User: The target is an ASCH domain-containing protein from Glycomyces, possibly just one domain of it, and the binder is a 63-residue minibinder.

Target sequence: MRAFTVRPPWPDLIARGGKTIENRVRRTNYTGPVAVHAGKTLAVAEWEWARKTFGPILIPRKDNLVLGAVVAVADLVDCHAAGWPSACNTAACKSWGEMGGDIWHWVLADVRPLAEPVPARGQLGLWTPDPDLTAAIEAALDCKE

Starting binder: RRVFSNESDEESEKYLPLFRKIYEETGKGLVSASFEFYDEVKDKISDDDVNYVFRLFLKEIQA

Here is the predicted structure of the unmutated complex.
């Protein structure tokens, strides 16, 4: 299992908003399970935009945002350059994919929100949770309803 | 039929051309265009209208 860190509001859009494209300046060859980690820092302008654009049910108030925790697990199934023929001509990339040089689309599938966030520190890029964090994430996935 | 409370299609349709123009001129994708659109109109139209115009344009580019 790998993980990536994003600042709020982006974790909420991934976990519950259908955002299945992660825009990165680095490519990856990794395919497999990934944890979506919400960072500790709120991107205030983006959060304001997201509340107005997607509404307060999907994007909570500041004091209800999950910070510094894993909020979902997904499968990283593809990585392609922005605009790459056929791979990028999808509803997901049209909705969530950024365009421009040096942008890579990390494609997520089977997004599973955790019922309870798992507290963790974030790291840059695509990082590897330690065994205790991995076990906590897996336990939170098995905690059904 | 209509999901949004304000549901003045005339008001929302007035702002759709602006959103399309921003999308075409920036060339950076829907999220970037949506952010610029919001920043331009946030003091002019309601939150429900911002959401509705976004959804209208999303349908347009997916067609």
């Amino acid at each position: 299992m790998r993980a990536f860190t994003v600042r709020p509001p982006w974790p909420d859009l991934i976990a519950r908003g259908g955002k299945t494209i992660e825009n990165r300046v680095r490519r990856t060859n990794y395919t497999g399970p990934v944890a979506v980690h919400a960072g500790k820092t709120l991107a205030v302008a983006e959060w304001e935009w997201a509340r107005k654009t997607f509404g307060p049910i999907l994007i909570p108030r500041k004091d209800n945002l999950v910070l510094g925790a894993v909020v979902a697990v997904a499968d990283l199934v593809d990585c392609h350059a922005a605009g790459w023929p056929s791979a990028c001509n999808t509803a997901a990339c049209k909705s969530w994919g950024e365009m421009g040089g040096d942008i890579w689309h990390w494609v997520l599938a089977d997004v599973r929100p955790l019922a309870e966030p798992v507290p963790a520190r974030g790291q840059l890029g695509l990082w590897t949770p330690d065994p205790d964090l991995t076990a906590a994430i897996e336990a939170a996935l098995d905690c059904k309803e | 039929r209509r999901v949004f409370s304000n549901e003045s299609d005339e008001e929302s349709e007035k702002y759709l051309p602006l959103f399309r123009k921003i999308y075409e001129e920036t060339g950076k994708g829907l999220v970037s265009a949506s952010f610029e659109f919001y920043d331009e109109v946030k003091d002019k139209i309601s939150d429900d209208d911002v959401n509705y115009v976004f959804r209208l344009f999303l349908k347009e580019i997916q067609a």

Where do they meet?

Expert: The target's site is mostly helical. It includes Trp10, a stretch from Glu46 to Phe54, and another from Ala91 to Trp96 that runs into a loop bearing Glu98 and Met99. The binder faces it with helices 2 and 3 and the loop before helix 2. All structures and binding outcomes here are computed, not measured.

User: With binder Val31 to Ile, is predicted binding tightened or loosened?

Expert: Tightened, by the look of it. Both side chains pack from helix 2 against target Trp10, Trp49 and Trp96, and the extra carbon probably fills this aromatic pocket better. Binder Phe35 also trades target Ala45 for Trp10, and binder Gln62 gains a hydrogen bond to the target's Ala91 backbone. This mutant becomes the working design.

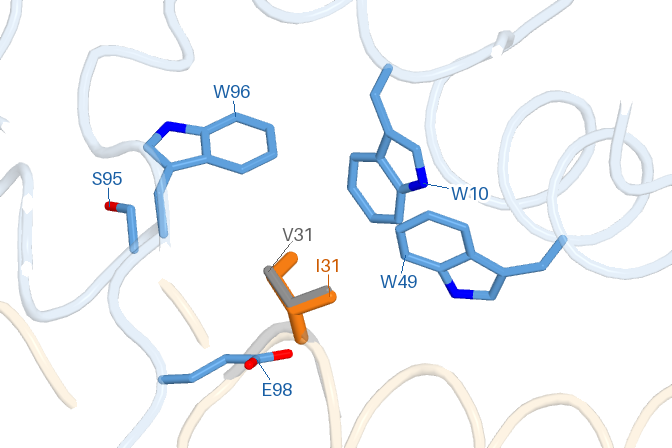
Val31 to Ile, with the old side chain gray, the new one orange, and target Trp10, Trp49 and Trp96 among the residues in blue. Here and below, any dashes link polar atoms that lie close in one sampled model; the description keeps to bonds found in a majority of the models.

User: Will the target be bound less tightly after Leu30 to Tyr, Ser32 to Lys and Ser34 to Phe?

Expert: Yes, far less, the prediction says, with no reliable placement of the binder. On helix 2, Leu30 rests on target Ser95, Ser32 grazes target Glu98, and Ser34 hydrogen-bonds to target Trp49. Larger side chains may crowd this face, and Phe cannot keep that bond, but this mutant singles out no edit.

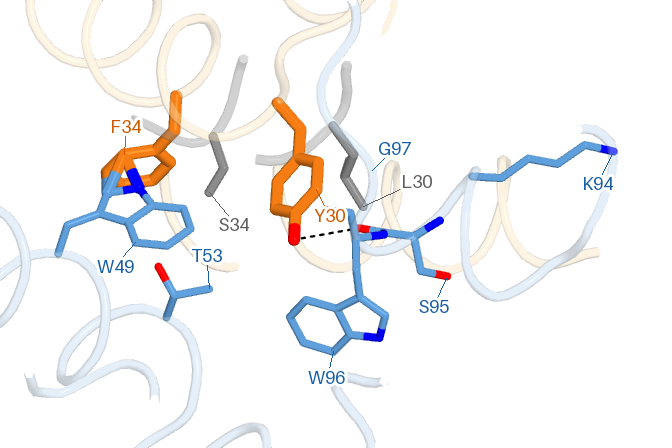
Leu30 to Tyr and Ser34 to Phe, with target Trp49, Ser95 and Trp96.

User: In which direction does Leu58 to Glu push predicted binding?

Expert: Upward. From helix 3, Leu only packs against target Ser95, while Glu adds a hydrogen bond, so a polar partner seems to suit that hydroxyl. Binder Gln62 gains packing on target Lys94, though binder Val50 eases off target Lys52. The edit is kept.

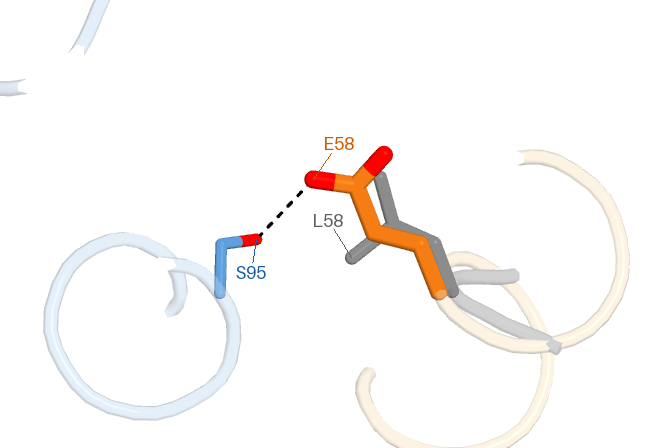
Leu58 to Glu, with target Ser95.

User: Is combining Lys28 to Arg, Phe35 to Trp and Glu58 to His harmful or helpful?

Expert: Very harmful, apparently: no convincing complex is predicted. In the working design, loop residue Lys28 bonds backbone to backbone with target Met99, Phe35 lies against target Trp10, Glu46 and Trp49, and Glu58 bonds to target Ser95. Trp may be too bulky at 35, but the edits' effects are entangled.

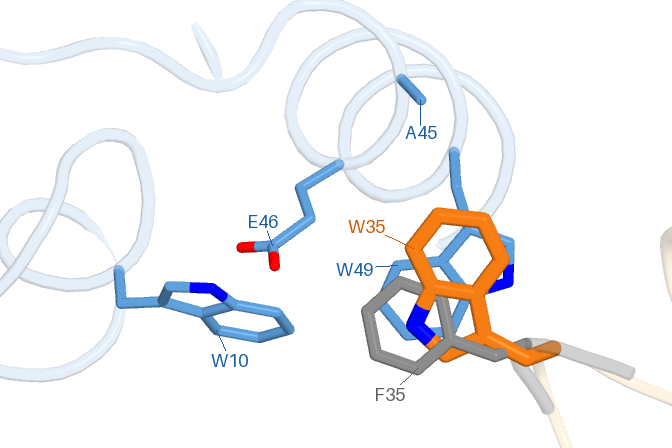
Phe35 to Trp, with target Trp10, Glu46 and Trp49.

User: Relative to the working design, is a mutant with Phe35 to Lys, Val50 to Phe and Asn51 to Ser tighter or looser?

Expert: Tighter, as modelled. Lys35 keeps Phe's packing partners and adds a salt bridge to target Glu46. On helix 3, Val50 only brushes target Lys52 and Thr53, whereas Phe packs against both and reaches target Trp49. Ser51 retains Asn's hydrogen bond to the target's Thr53 backbone. The charge pair and fuller packing could each help, and all three edits carry forward together.

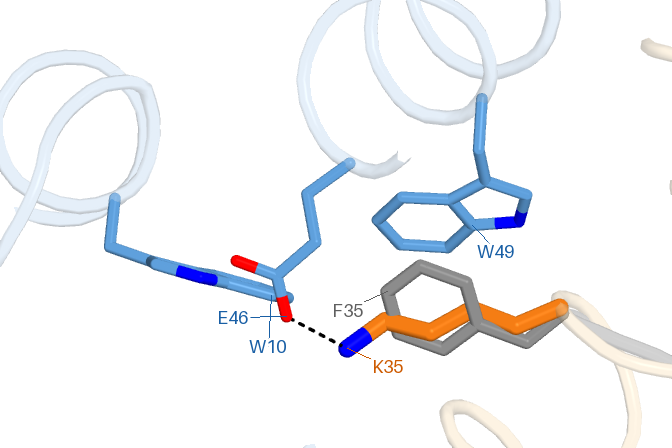
Phe35 to Lys, with target Trp10, Glu46 and Trp49.

User: Do Leu30 to Gln, Tyr38 to Val and Glu58 to Gln tighten or loosen the predicted binding?

Expert: They loosen it greatly, leaving the binder's position uncertain. Tyr38, on helix 2, spreads across target Glu48, Trp49 and Lys52, which Val is probably too small to cover. The other edits alter both side chains beside target Ser95, so the blame cannot be assigned.

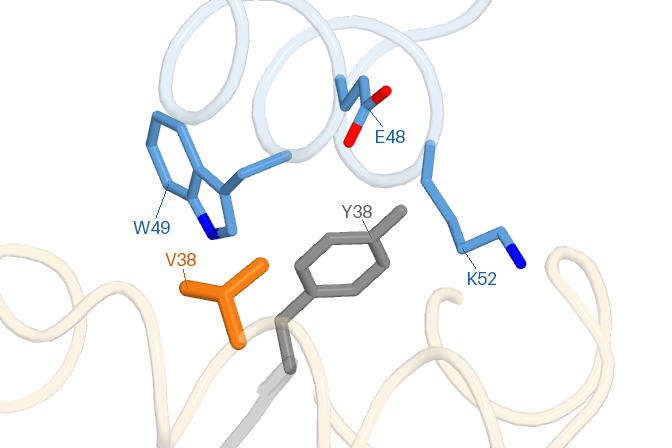
Tyr38 to Val, overlaid on the earlier pose, with target Glu48, Trp49 and Lys52.

User: Will the target be bound less tightly after Tyr38 to Leu alone?

Expert: Yes, far less in the model, which finds no dependable arrangement. Leu is hydrophobic, but lacks the flat ring and hydroxyl that Tyr offers target Glu48, Trp49 and Lys52. That patch seems to need more than a greasy side chain.

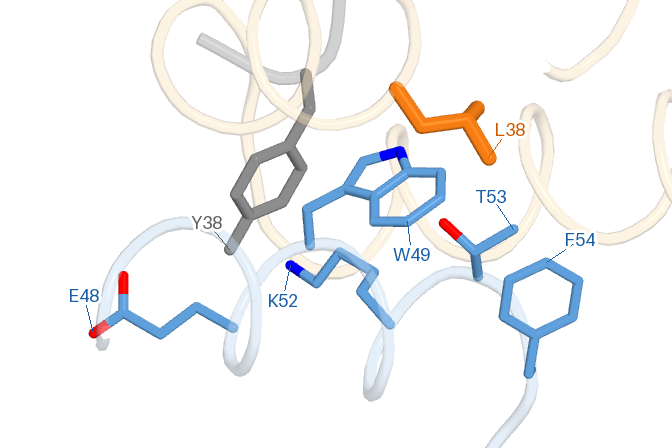
Tyr38 to Leu, overlaid on the earlier pose, with target Glu48, Trp49 and Lys52.

User: Which way does Gly27 to Leu push predicted binding?

Expert: Sharply downward, with no trustworthy complex. Gly27 sits in the loop and hardly meets target Met99, so contacts don't explain it. Perhaps the loop needs a backbone shape that glycine adopts easily.

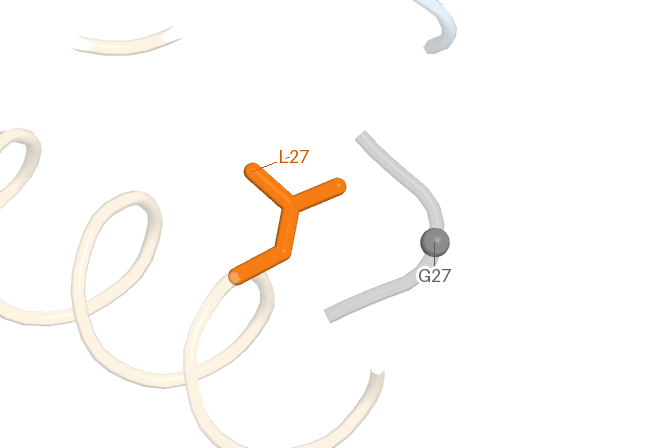
Gly27 to Leu, overlaid on the earlier pose, with no target residue near enough to draw.

User: Is Leu30 to Ile harmful or helpful?

Expert: Neither, going by the prediction. Both isomers pack on target Ser95, so the branch point seems unimportant. Leu stays.

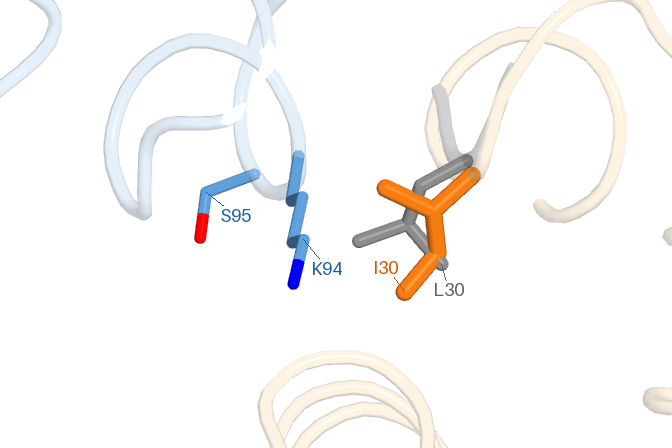
Leu30 to Ile, with target Lys94 and Ser95.

User: Against the working design, is the Lys35 to Arg mutant tighter or looser?

Expert: Neither; predicted affinity is about equal. Arg loses contact with target Trp10 but keeps the packing on Glu46 and Trp49 and the salt bridge to Glu46. Either long, positive side chain appears to serve, and Lys stays.

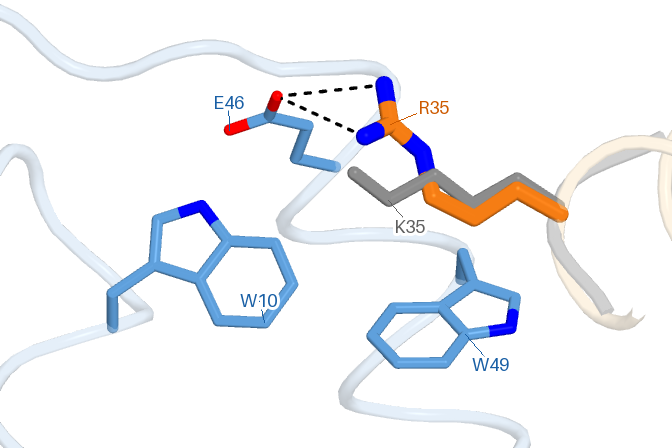
Lys35 to Arg, with target Trp10, Glu46 and Trp49.

User: With Glu58 to Asn, is binding tightened or loosened?

Expert: Seemingly neither, as computed. Asn still hydrogen-bonds to target Ser95, suggesting that the negative charge is dispensable. Glu remains.

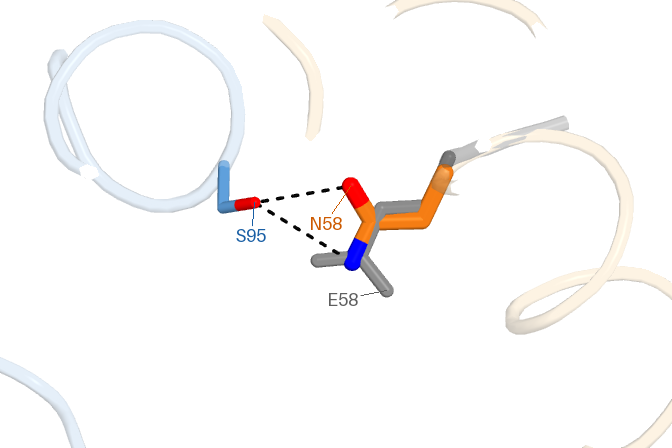
Glu58 to Asn, with target Ser95.

User: Will the target be held less tightly after Lys28 to Arg?

Expert: No, about equally tightly in the model. The bond to target Met99 runs between backbones and survives the swap, so this edit probably doesn't explain the earlier failure alongside Trp35 and His58. Lys is retained.

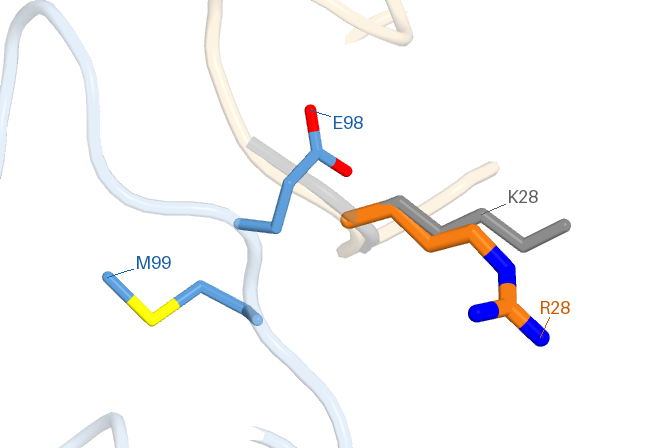
Lys28 to Arg, with target Glu98 and Met99.

User: Where do Ile31 to Val, Phe50 to Val and Glu58 to Leu push predicted binding?

Expert: Downward. Val31 still meets the target's three tryptophans, but Val50 loses target Trp49 and only skims Lys52 and Thr53. Leu58 packs on target Ser95 without a hydrogen bond, and binder Gln62 loses target Ala91 and Lys94. This fits the earlier gains without isolating Phe50's share. The reversions are dropped.

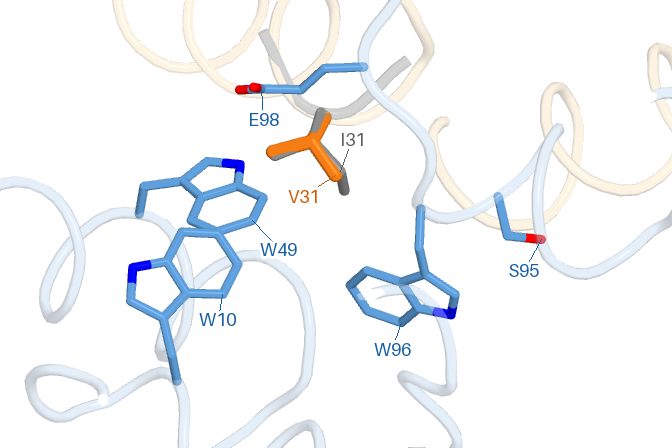
Ile31 to Val, with target Trp10, Trp49 and Trp96.

User: Is Glu58 to Gln by itself harmful or helpful?

Expert: Neither, the model suggests, so Glu stays. Gln preserves the hydrogen bond to target Ser95. The earlier loss with this edit therefore more likely comes from Val38, Gln30 or both.

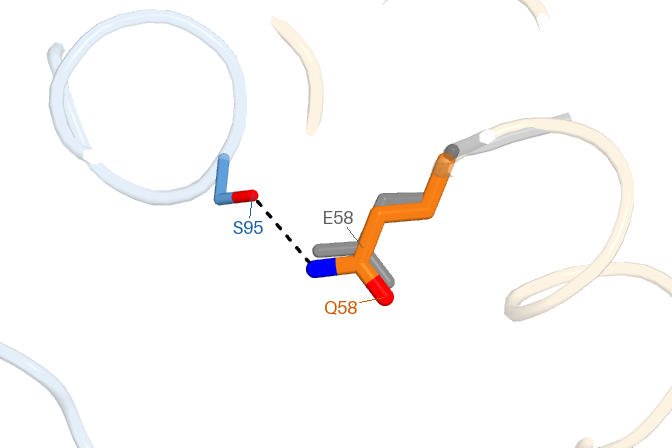
Glu58 to Gln, with target Ser95.

User: Is the Glu58 to Asp mutant tighter or looser than the working design?

Expert: Neither; expected affinity roughly matches. Although a carbon shorter, Asp also bonds to target Ser95, so length seems flexible here. The working design is unchanged.

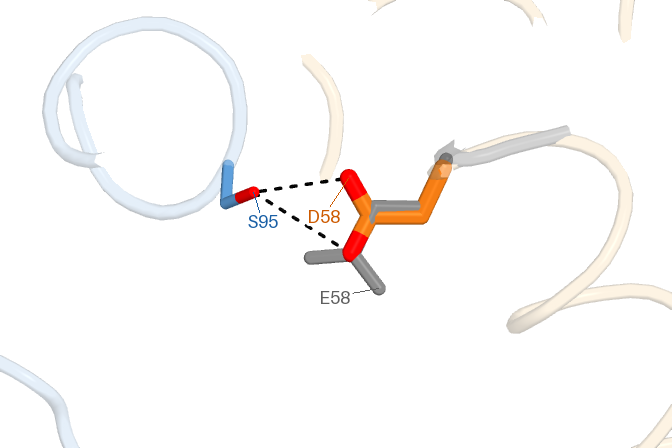
Glu58 to Asp, with target Ser95.

User: With Ser32 to Lys alone, is predicted binding tightened or loosened?

Expert: Greatly loosened, with no settled binding mode. Ser32's faint contact with target Glu98 doesn't explain this, and Lys might even have paired with that acid. Crowding, or repulsion from target Lys94, is possible. This edit could account for the earlier loss alongside Tyr30 and Phe34, leaving those two unjudged.

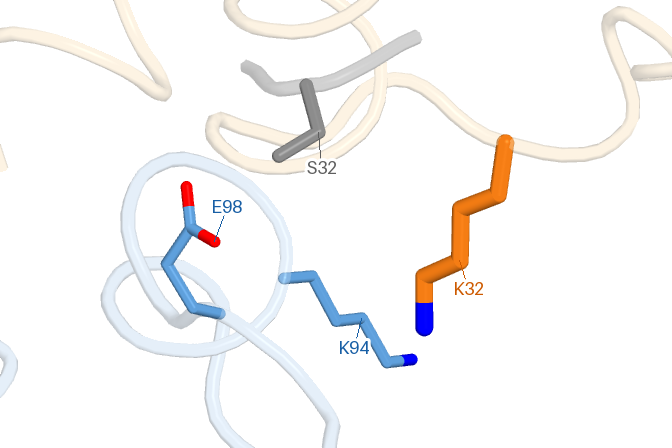
Ser32 to Lys, overlaid on the earlier pose, with target Lys94 and Glu98.

User: Will the target be bound less tightly after Lys28 to Asn, Gly29 to Phe and Lys35 to Phe?

Expert: Yes, far less, and the predicted placement is unreliable. Phe35 cannot form the salt bridge to target Glu46, but earlier designs dock with it. Suspicion thus falls on the loop, where Lys28 bonds to target Met99 and Gly29 lightly touches target Gly97 and Met99, though neither edit is isolated.

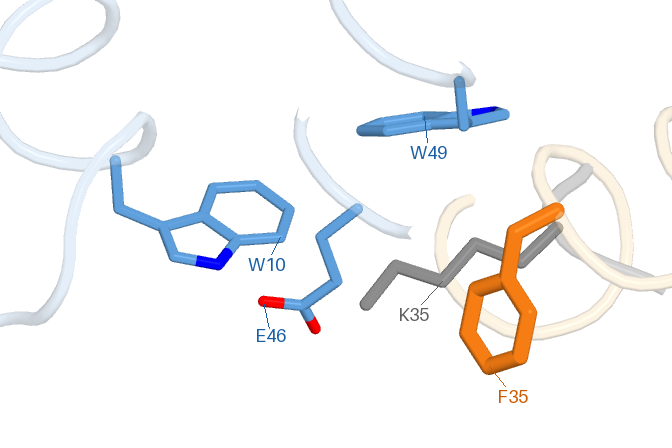
Lys35 to Phe, overlaid on the earlier pose, with target Trp10, Glu46 and Trp49.

User: In which direction does Ile31 to Glu push predicted binding?

Expert: Steeply downward, leaving no credible complex. Ile nestles among target Trp10, Trp49 and Trp96, where burying a carboxylate is probably costly.

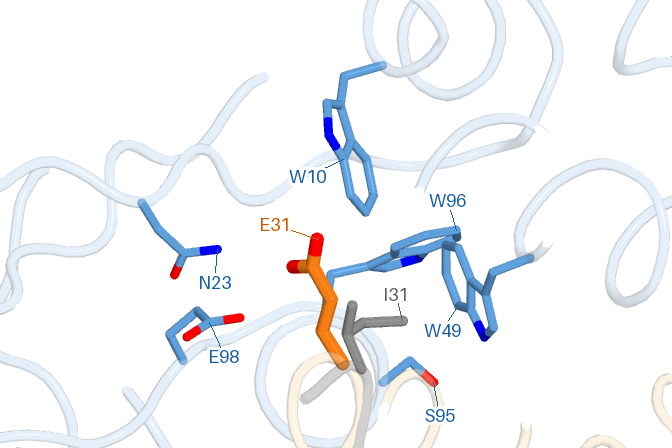
Ile31 to Glu, overlaid on the earlier pose, with target Trp10, Trp49 and Trp96.

User: Which design comes out best?

Expert: The one with Val31 to Ile, Phe35 to Lys, Val50 to Phe, Asn51 to Ser and Leu58 to Glu. It is predicted to bind far better than the start, with a confidently modelled interface.

Final binder: RRVFSNESDEESEKYLPLFRKIYEETGKGLISASKEFYDEVKDKISDDDFSYVFRLFEKEIQA

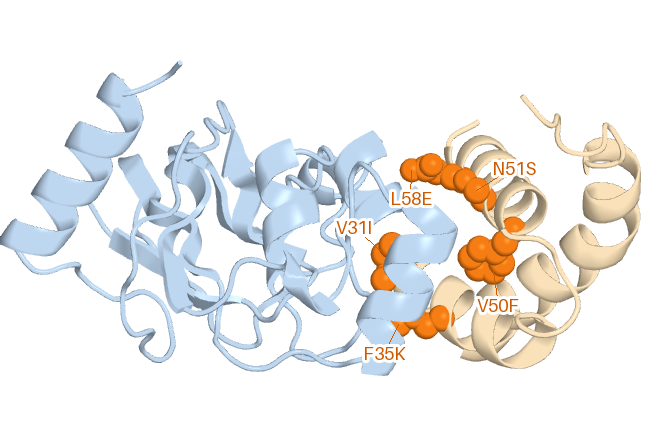
The final complex, with the target pale blue, the binder pale orange and the changed side chains as orange spheres.

User: What does this target want from a binder?

Expert: The predictions favor hydrophobic Ile at binder position 31 for the target's tryptophans, Tyr at 38 across target Glu48, Trp49 and Lys52, and a hydrogen-bonding partner for target Ser95 at 58, whether Glu, Asp, Gln or Asn. Leu or Ile suits 30. Lys or Arg at 35, facing target Glu46, and Phe at 50 are favored too, though their individual benefits are unresolved.

Supporting contacts run from binder Lys28's backbone to target Met99, Ser34 to target Trp49, Asp47 to target Lys52, Ser51 and Phe54 to the target's Thr53 region, and Ile61 and Gln62 to its Lys94 region.

The predictions disfavor Glu at 31, an aliphatic replacement for Tyr38, Lys at 32, and bulk in place of Gly27 or possibly Gly29.